The target was the chromophore lyase CpcT/CpeT (cpcT) of Paulinella chromatophora.

Target sequence: MSASLSQLVHQLSARFNNQQQAFDNPPLYAHIVVNCRPLVHLLPGSLLIEQSYAMDPLKPYRIRVLRAQTRDEKLIIFSYSLSDEQKYWGSVYEPERMLKIEEKDLQAIEGCNYIVRKKNSNFIGEVEPGCRCLVDRKGVTTYIVSKFELTNKGEMRTLDRGHNPVTHEQLWGSLGGVFEFNRTTDFSKEIPYDWIEEWKK

Starting antibody Fv, numbered sequentially along each chain: VH: QVQLVQSGSELKKPGASVKVSCKASGYTFTSYDMNWVRQAPGQGLEWMGWINPRTGDTTYAQGFTGRFVFSLDTSVSTAYLQISSLKAEDTAVYYCAREDWSGYEDFDYWGQGTLVTVSS VL: DIQLTQSPSFLSASVGDRVTITCRASQGIDYYLAWYQQKPGKAPKLLIYYASTLQSGVPSRFSGSGSGTEFTLTISSLQPEDFATYYCQQYNNWPTFGGGTKVEIK

Computed backbone of the complex, before any changes:
Amino acid sequence: MSASLSQLVHQLSARFNNQQQAFDNPPLYAHIVVNCRPLVHLLPGSLLIEQSYAMDPLKPYRIRVLRAQTRDEKLIIFSYSLSDEQKYWGSVYEPERMLKIEEKDLQAIEGCNYIVRKKNSNFIGEVEPGCRCLVDRKGVTTYIVSKFELTNKGEMRTLDRGHNPVTHEQLWGSLGGVFEFNRTTDFSKEIPYDWIEEWKK
Amino acid sequence: QVQLVQSGSELKKPGASVKVSCKASGYTFTSYDMNWVRQAPGQGLEWMGWINPRTGDTTYAQGFTGRFVFSLDTSVSTAYLQISSLKAEDTAVYYCAREDWSGYEDFDYWGQGTLVTVSS
Amino acid sequence: DIQLTQSPSFLSASVGDRVTITCRASQGIDYYLAWYQQKPGKAPKLLIYYASTLQSGVPSRFSGSGSGTEFTLTISSLQPEDFATYYCQQYNNWPTFGGGTKVEIK
Repeated sequence: MSASLSQLVHQLSARFNNQQQAFDNPPLYAHIVVNCRPLVHLLPGSLLIEQSYAMDPLKPYRIRVLRAQTRDEKLIIFSYSLSDEQKYWGSVYEPERMLKIEEKDLQAIEGCNYIVRKKNSNFIGEVEPGCRCLVDRKGVTTYIVSKFELTNKGEMRTLDRGHNPVTHEQLWGSLGGVFEFNRTTDFSKEIPYDWIEEWKK
Repeated sequence: QVQLVQSGSELKKPGASVKVSCKASGYTFTSYDMNWVRQAPGQGLEWMGWINPRTGDTTYAQGFTGRFVFSLDTSVSTAYLQISSLKAEDTAVYYCAREDWSGYEDFDYWGQGTLVTVSS
Repeated sequence: DIQLTQSPSFLSASVGDRVTITCRASQGIDYYLAWYQQKPGKAPKLLIYYASTLQSGVPSRFSGSGSGTEFTLTISSLQPEDFATYYCQQYNNWPTFGGGTKVEIK
């Protein structure tokens, strides 16, 4: 289990880009950059994630802190929001700014954690069951169905959809499209040795 | 709309071969593994295996590792199931089914099924 | 292989009844369970995946619950169109299906 946690954090610690997909399918897929980078001064497994359009890399449409941990023999990625998100936009490109994020700035997002399993050398994650991850979008509350896959070859695939909490109809997100990312920058060497030693215990 | 359209029913004699097709539309064919499921008359559902349309890699369930072959033609978004040396116990409806997401083998869209009848 | 045992194998109920079908796994499968509806001569239709997540387009009278080894499908108010056979299926490992539950409407 500890080896799988270390592998998960190593594989998450990267910049991902769907450039090939976006350029091959311009009306169907936006060009997205996902940066996921260790927050080395926080609790083990903490990562800053920024998701942006490639044309606007310093203005992410989503910024979160993730914390990968083992709980009850399961791999879980805990999701946190930041108290003042805009203050931290673009920090993933500037390690000195990342160091200013403190534990007190994190707020747990109930129902939005990912349950992760390792399958055929790949990691596969899905938001907690129960339809509890609620997001308000343009005055309409939806629950999120969110899935990801990380391969040992550095690929990442994602699917995100929002559903009506009463009728369960899909209100937004791809109907048949999966975002397909390649690893373009490796941040795994930034993972503190202390984290790896802690996970061995 | 996601659709899986299978070839028509087949009546065969023991020892013959059959090739069932499953043409996909309404989604990116190479983004989802294709699965095959068998249902003998009056029986439940039995998973036969899958094929990865990006790589051509196949996995066969135990009991389906000999006479059953999965293949693809990605240029026409079509998956195939070939059964050789047909036996009477191969009489069944054969379904293609798309997995919900790579690595999540719940099946969100199914073909209409192809009845293969093997009798002398 | 992971064996799934459904109960009951058969039930008869009236329109408006609450119906509960159970599925028991031979070993823990966490939340990796799906439910299908199959009408005579038709392909199965996915109702629920991840134990409790309702597939798009499925009426809200269907619900799923459970984890580990014990799972239920509930139809809160049975309708005439719900006459069918229901299958559970696990995908924690090699997919396997339960034996089915045939639901008849009185």

Every structure and binding outcome described here was predicted by computation, and none was measured.

The first variant combined heavy-chain S102R in CDR-H3 with light-chain N92P in CDR-L3, and predicted binding remained as poor as before. Neither it nor the starting antibody could be placed reliably on the target, so there were no contacts to compare. The starting sequence stayed as the template for further mutation.

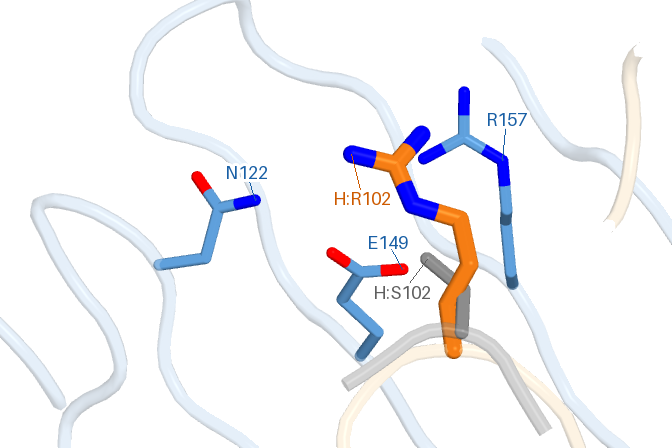
Heavy-chain S102R with target N122, E149 and R157, showing the old side chain in gray, the new one in orange and the target residues in blue. Here and below, any dashes link polar atoms that lie close in one sampled model; the description keeps to bonds found in a majority of the models.

Light-chain L54S/N92Y, in CDR-L2 and CDR-L3, made no difference to predicted binding. The antibody still lacked a well-defined position on the target, and both mutations were dropped.

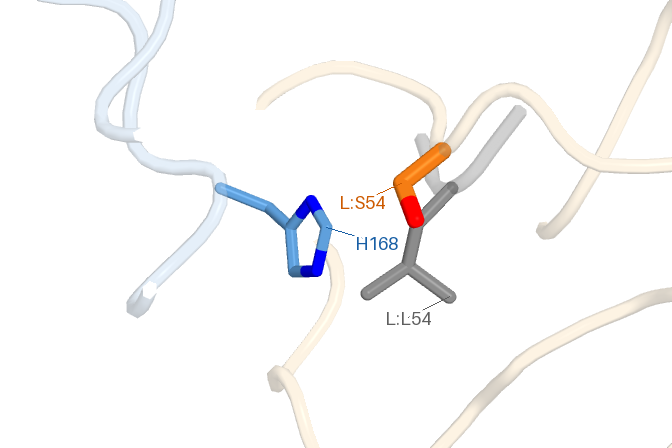
Light-chain L54S with target H168.

With heavy-chain D100F/D106A, both in CDR-H3, the modelled interaction became far stronger. The antibody now adopted a defined pose, in which heavy-chain F100 lay against target K147 and L159, while heavy-chain A106 had no consistent partner. A phenyl ring suits a leucine and the hydrocarbon stem of a lysine better than aspartate does, which may explain the gain, although the two mutations were not tested separately. This variant became the template.

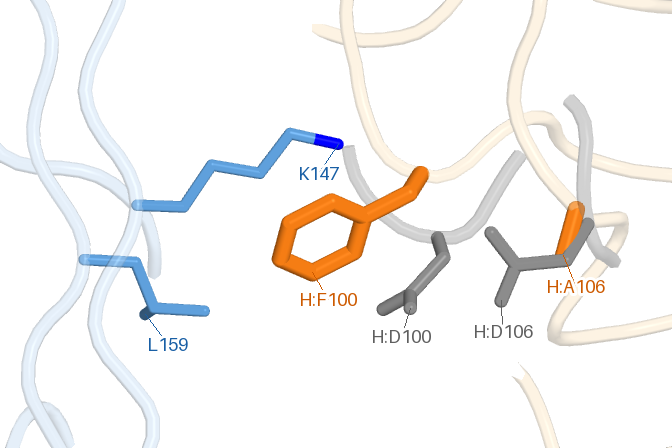
Heavy-chain D100F/D106A with target K147 and L159.

Light-chain S52T in CDR-L2 was predicted to be harmless but brought no advantage, and it was not kept. Threonine preserved the hydrogen bond from serine to the backbone of target G130, as its shared hydroxyl group would suggest. Elsewhere, heavy-chain W101 gained contact with target I124, and heavy-chain S102 lost a hydrogen bond to target E149.

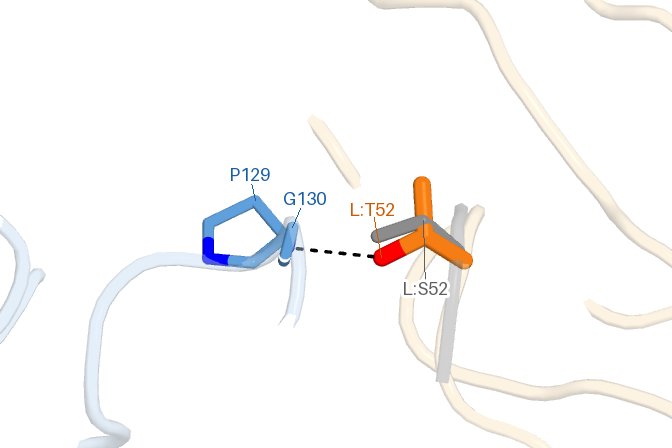
Light-chain S52T with target P129 and G130.

The CDR-H3 variant heavy-chain E99H/A106E was predicted to bind more tightly and replaced the template. Its contacts did not readily explain why. Position 99 had no stable target contact before or after, and E106 only grazed target K147. Heavy-chain S102 gained a hydrogen bond to target N122, but heavy-chain F100 left target L159, and heavy-chain Y104 lost contacts with target R117 and K119. Moving a negative charge toward K147 may have helped, as may a change in loop shape.

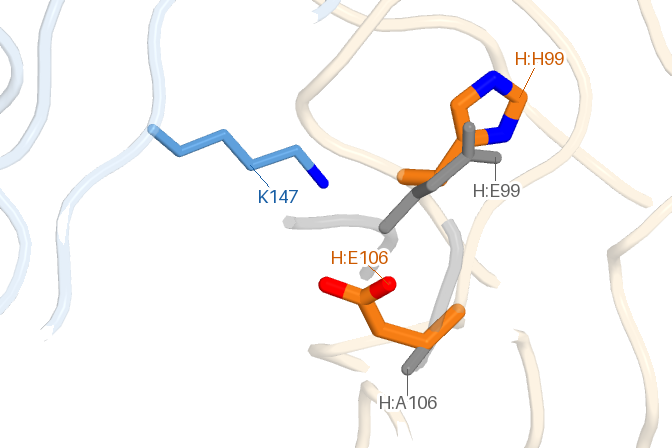
Heavy-chain E99H/A106E with target K147.

Heavy-chain W101H/G103D/E105D, together with light-chain Y32D in CDR-L1, left the modelled interaction about as strong as before. In CDR-H3, W101 had covered target K147 to E149 and R157 to L159, whereas the smaller histidine touched only I124 and K147. Heavy-chain D103 rested against target K119, and D105 kept the salt bridge to target K147 but not that to R117. Light-chain D32 formed its own salt bridge with R117, replacing the tyrosine's hydrogen bond and packing. These gains and losses may have cancelled, and the template was unchanged.

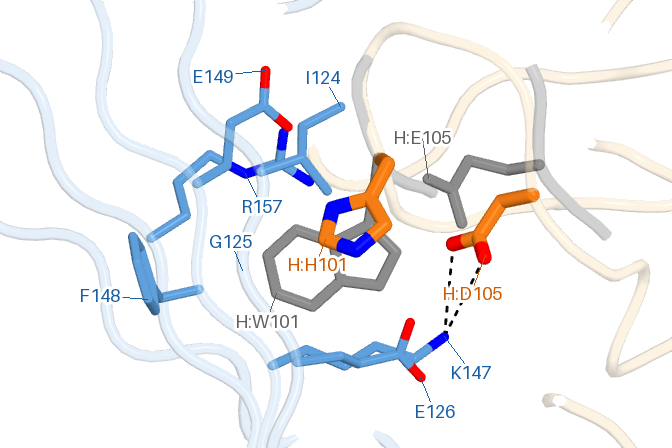
Heavy-chain W101H/E105D with target I124, E126, K147, F148, E149 and R157.

Predicted binding was stronger after heavy-chain H99G/F100W/W101F/S102G, and all four CDR-H3 mutations were carried forward. The antibody shifted on the target. Where heavy-chain F100 had touched target V178, W100 lay against K147, L159 and R161. Heavy-chain F101 covered the same surface as the former tryptophan, reached target V178 and hydrogen-bonded through its backbone to K147. Heavy-chain G102 gave up the serine's hydrogen bonds to target N122 and E149, while position 99 still had no regular partner. In CDR-H2, heavy-chain R54 gained a salt bridge with target E180 but also approached the like-charged R157. The glycines may have let the loop seat its rings better, though no single mutation could be credited.

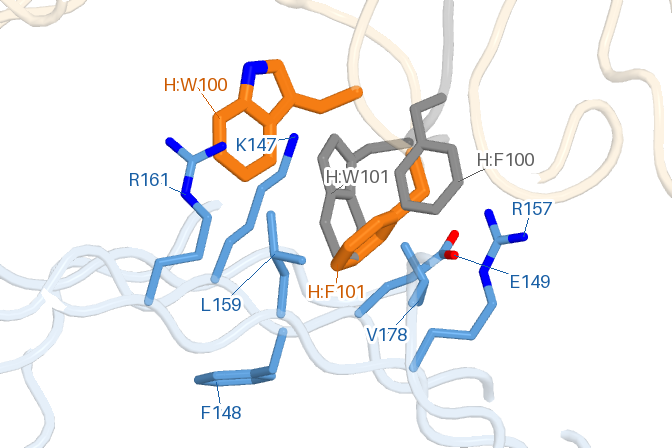
Heavy-chain F100W/W101F with target K147, F148, E149, R157, L159, R161 and V178.

Light-chain T53R in CDR-L2 was predicted to be harmful and was discarded. Threonine had rested against target C131, whereas arginine formed a salt bridge with E126 and lay against V145. Neighbouring light-chain L54 lost its contact with target H168. Since new hydrogen bonds also appeared elsewhere, the contacts gave no clear explanation, but the long side chain may have disturbed the fit of the loop.

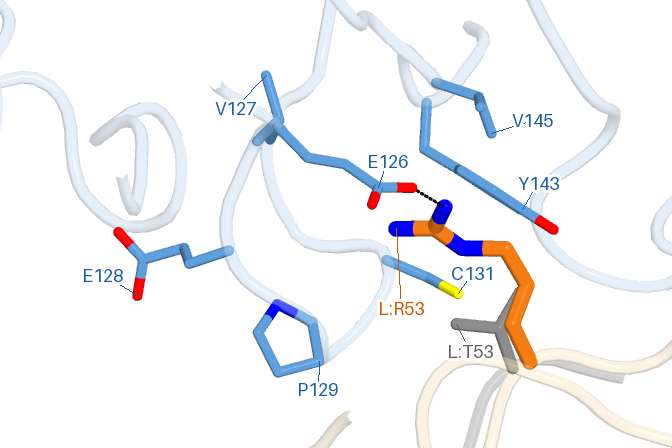
Light-chain T53R with target E126, C131, V145 and nearby residues.

When heavy-chain Y104W was combined with light-chain Y31L/S52Q, the modelled interaction became far weaker, so the template stood. In CDR-H3, W104 retained the tyrosine's contacts with target R117 and K119 and added a backbone hydrogen bond to K119. Light-chain L31 kept target P129 but lost I115, and light-chain Q52 also came to rest on P129. Heavy-chain W100 exchanged target R161 for F148 and V178. These modest changes did not account for so large a decline, which could not be assigned to any one mutation.

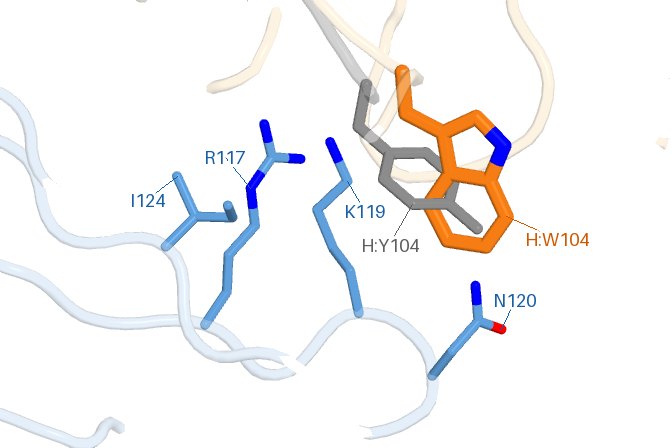
Heavy-chain Y104W with target R117, K119, N120 and I124.

Heavy-chain W100F, which restored phenylalanine within the altered CDR-H3, was predicted to be advantageous and entered the template. The smaller ring kept target K147 and L159 and traded R161 for R157 and V178, while its backbone hydrogen-bonded to R157. The backbone of heavy-chain S31 also bonded to R157, and heavy-chain R54 switched its salt bridge from target E180 to E149. Heavy-chain F101, however, lost its hydrogen bond to K147 and its packing against R157. As the only mutation, phenylalanine appeared to fit this site better than tryptophan, perhaps by letting nearby backbone approach R157.

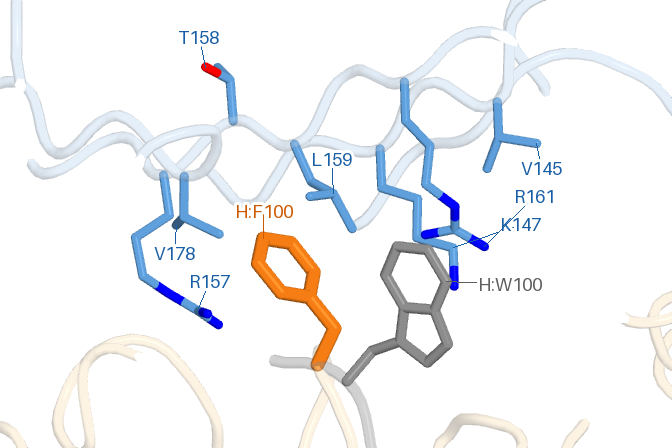
Heavy-chain W100F with target K147, R157, L159, R161 and V178.

Heavy-chain F101Y/E105Y/Y109S, all in CDR-H3, was predicted to be tolerated, with no real gain, and was not adopted. Y101 hydrogen-bonded to target N122 and kept I124 and E149, but left K147 and F148. Heavy-chain E105 had formed a salt bridge with target K147 while lying close to the acidic E126. Tyrosine removed both the attraction and the repulsion, packing against target I124, E126 and K147 and bonding to the backbone of G125, in what may have been an even exchange. Neither residue at heavy-chain 109 made lasting contact with the target.

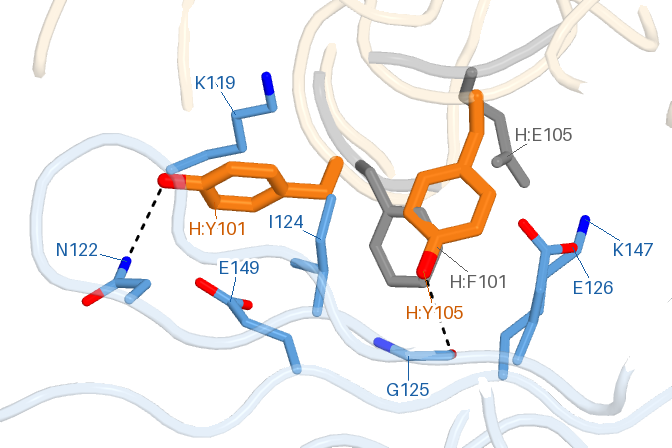
Heavy-chain F101Y/E105Y with target N122, I124, G125, E126, K147 and E149.

The variant bearing heavy-chain Y32R/E105D and light-chain Y31I was predicted to bind slightly more weakly and was set aside. Heavy-chain D105 kept the salt bridge to target K147 and the proximity to E126, but no longer packed against the lysine. In CDR-H1, R32 touched target G176 instead of V178, and hydrogen bonds were lost from heavy-chain T28 to target Y29 and from heavy-chain S31 to target R157 and E180. Light-chain I31 preserved the contact with target P129. Either the rearranged CDR-H1 or the shorter acid could have caused the small decline.

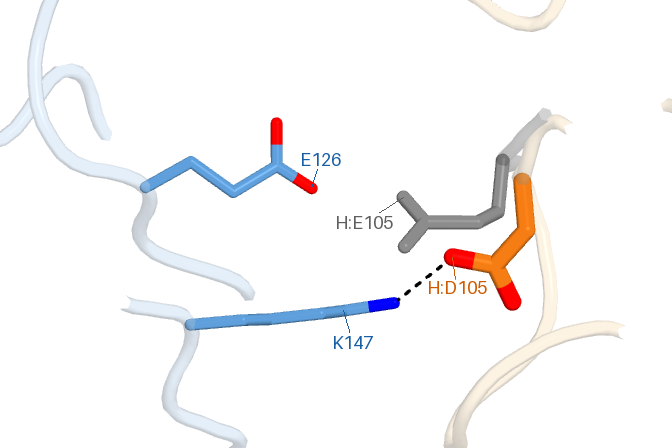
Heavy-chain E105D with target E126 and K147.

Predicted binding was essentially unchanged by heavy-chain F100Q, and the template kept phenylalanine. Glutamine still lay against target K147 and L159, although the contacts with R157 and V178 were lost. New contacts from heavy-chain Y32 to target G176 and from heavy-chain R54 to target E180 may have compensated. An aromatic ring therefore seemed dispensable here, at least in this version of the loop.

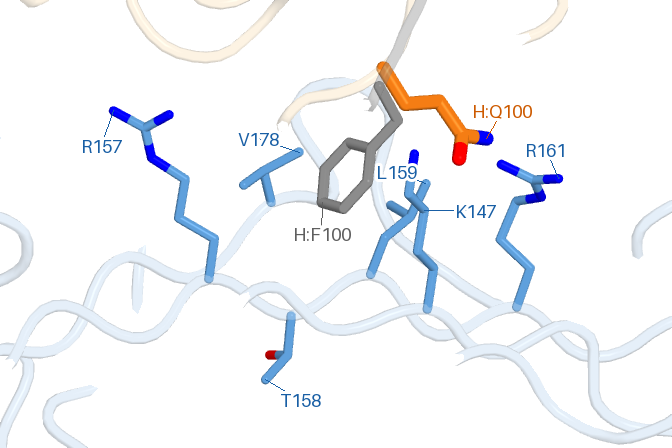
Heavy-chain F100Q with target K147, R157, L159 and V178.

Pairing heavy-chain F101Y with light-chain W94H made the modelled interaction neither clearly stronger nor weaker, and neither mutation was retained. The tyrosine hydrogen-bonded to target N122 and the backbone of K119, but again left K147 and F148, suggesting that polar contacts had substituted for packing. Light-chain position 94, in CDR-L3, had no consistent target contact with either side chain.

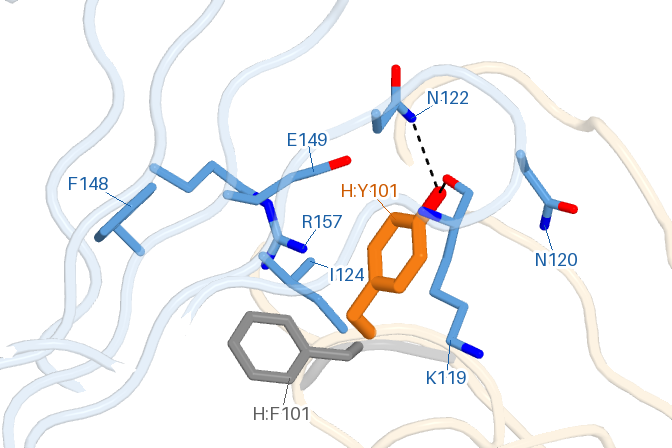
Heavy-chain F101Y with target K119, N122, I124, F148 and E149.

The best design overall was the template established by heavy-chain W100F. It differed from the start by heavy-chain E99G/D100F/W101F/S102G/D106E, had a confidently modelled interface and was predicted to bind far more tightly.

Final sequence: VH: QVQLVQSGSELKKPGASVKVSCKASGYTFTSYDMNWVRQAPGQGLEWMGWINPRTGDTTYAQGFTGRFVFSLDTSVSTAYLQISSLKAEDTAVYYCARGFFGGYEEFDYWGQGTLVTVSS VL: DIQLTQSPSFLSASVGDRVTITCRASQGIDYYLAWYQQKPGKAPKLLIYYASTLQSGVPSRFSGSGSGTEFTLTISSLQPEDFATYYCQQYNNWPTFGGGTKVEIK

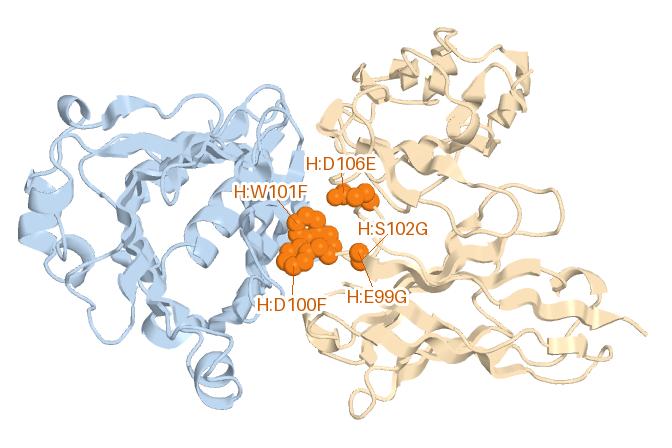
The final complex, with the target in pale blue, the antibody in pale orange and the side chains that differ from the start as orange spheres.

Taken together, the predictions favored a CDR-H3 that laid uncharged side chains across target I124, K147, R157, L159 and V178. At heavy-chain 100, phenylalanine was preferred to tryptophan and roughly matched by glutamine. Heavy-chain 101 accommodated phenylalanine or tyrosine, with glycines at 99 and 102 flanking the pair. Heavy-chain E105 and E106 formed salt bridges with target K147, although a variant with tyrosine at 105 did about as well. Around this centre, heavy-chain T28, S31, Y32 and R54 engaged target Y29, E149, R157, V178 and E180. Heavy-chain Y104 and light-chain Y32, Y91 and N92 held the region of target R117 and K119, light-chain Y31 and Y50 covered P129, and light-chain D30 paired with K74.

The predictions disfavored arginine in place of the small threonine at light-chain 53, despite its new salt bridge. They also weighed strongly against heavy-chain Y104W with light-chain Y31L/S52Q, and slightly against heavy-chain Y32R/E105D with light-chain Y31I. On balance, they favored keeping the surrounding tyrosines and the light chain intact while refining the fit of CDR-H3 around target K147.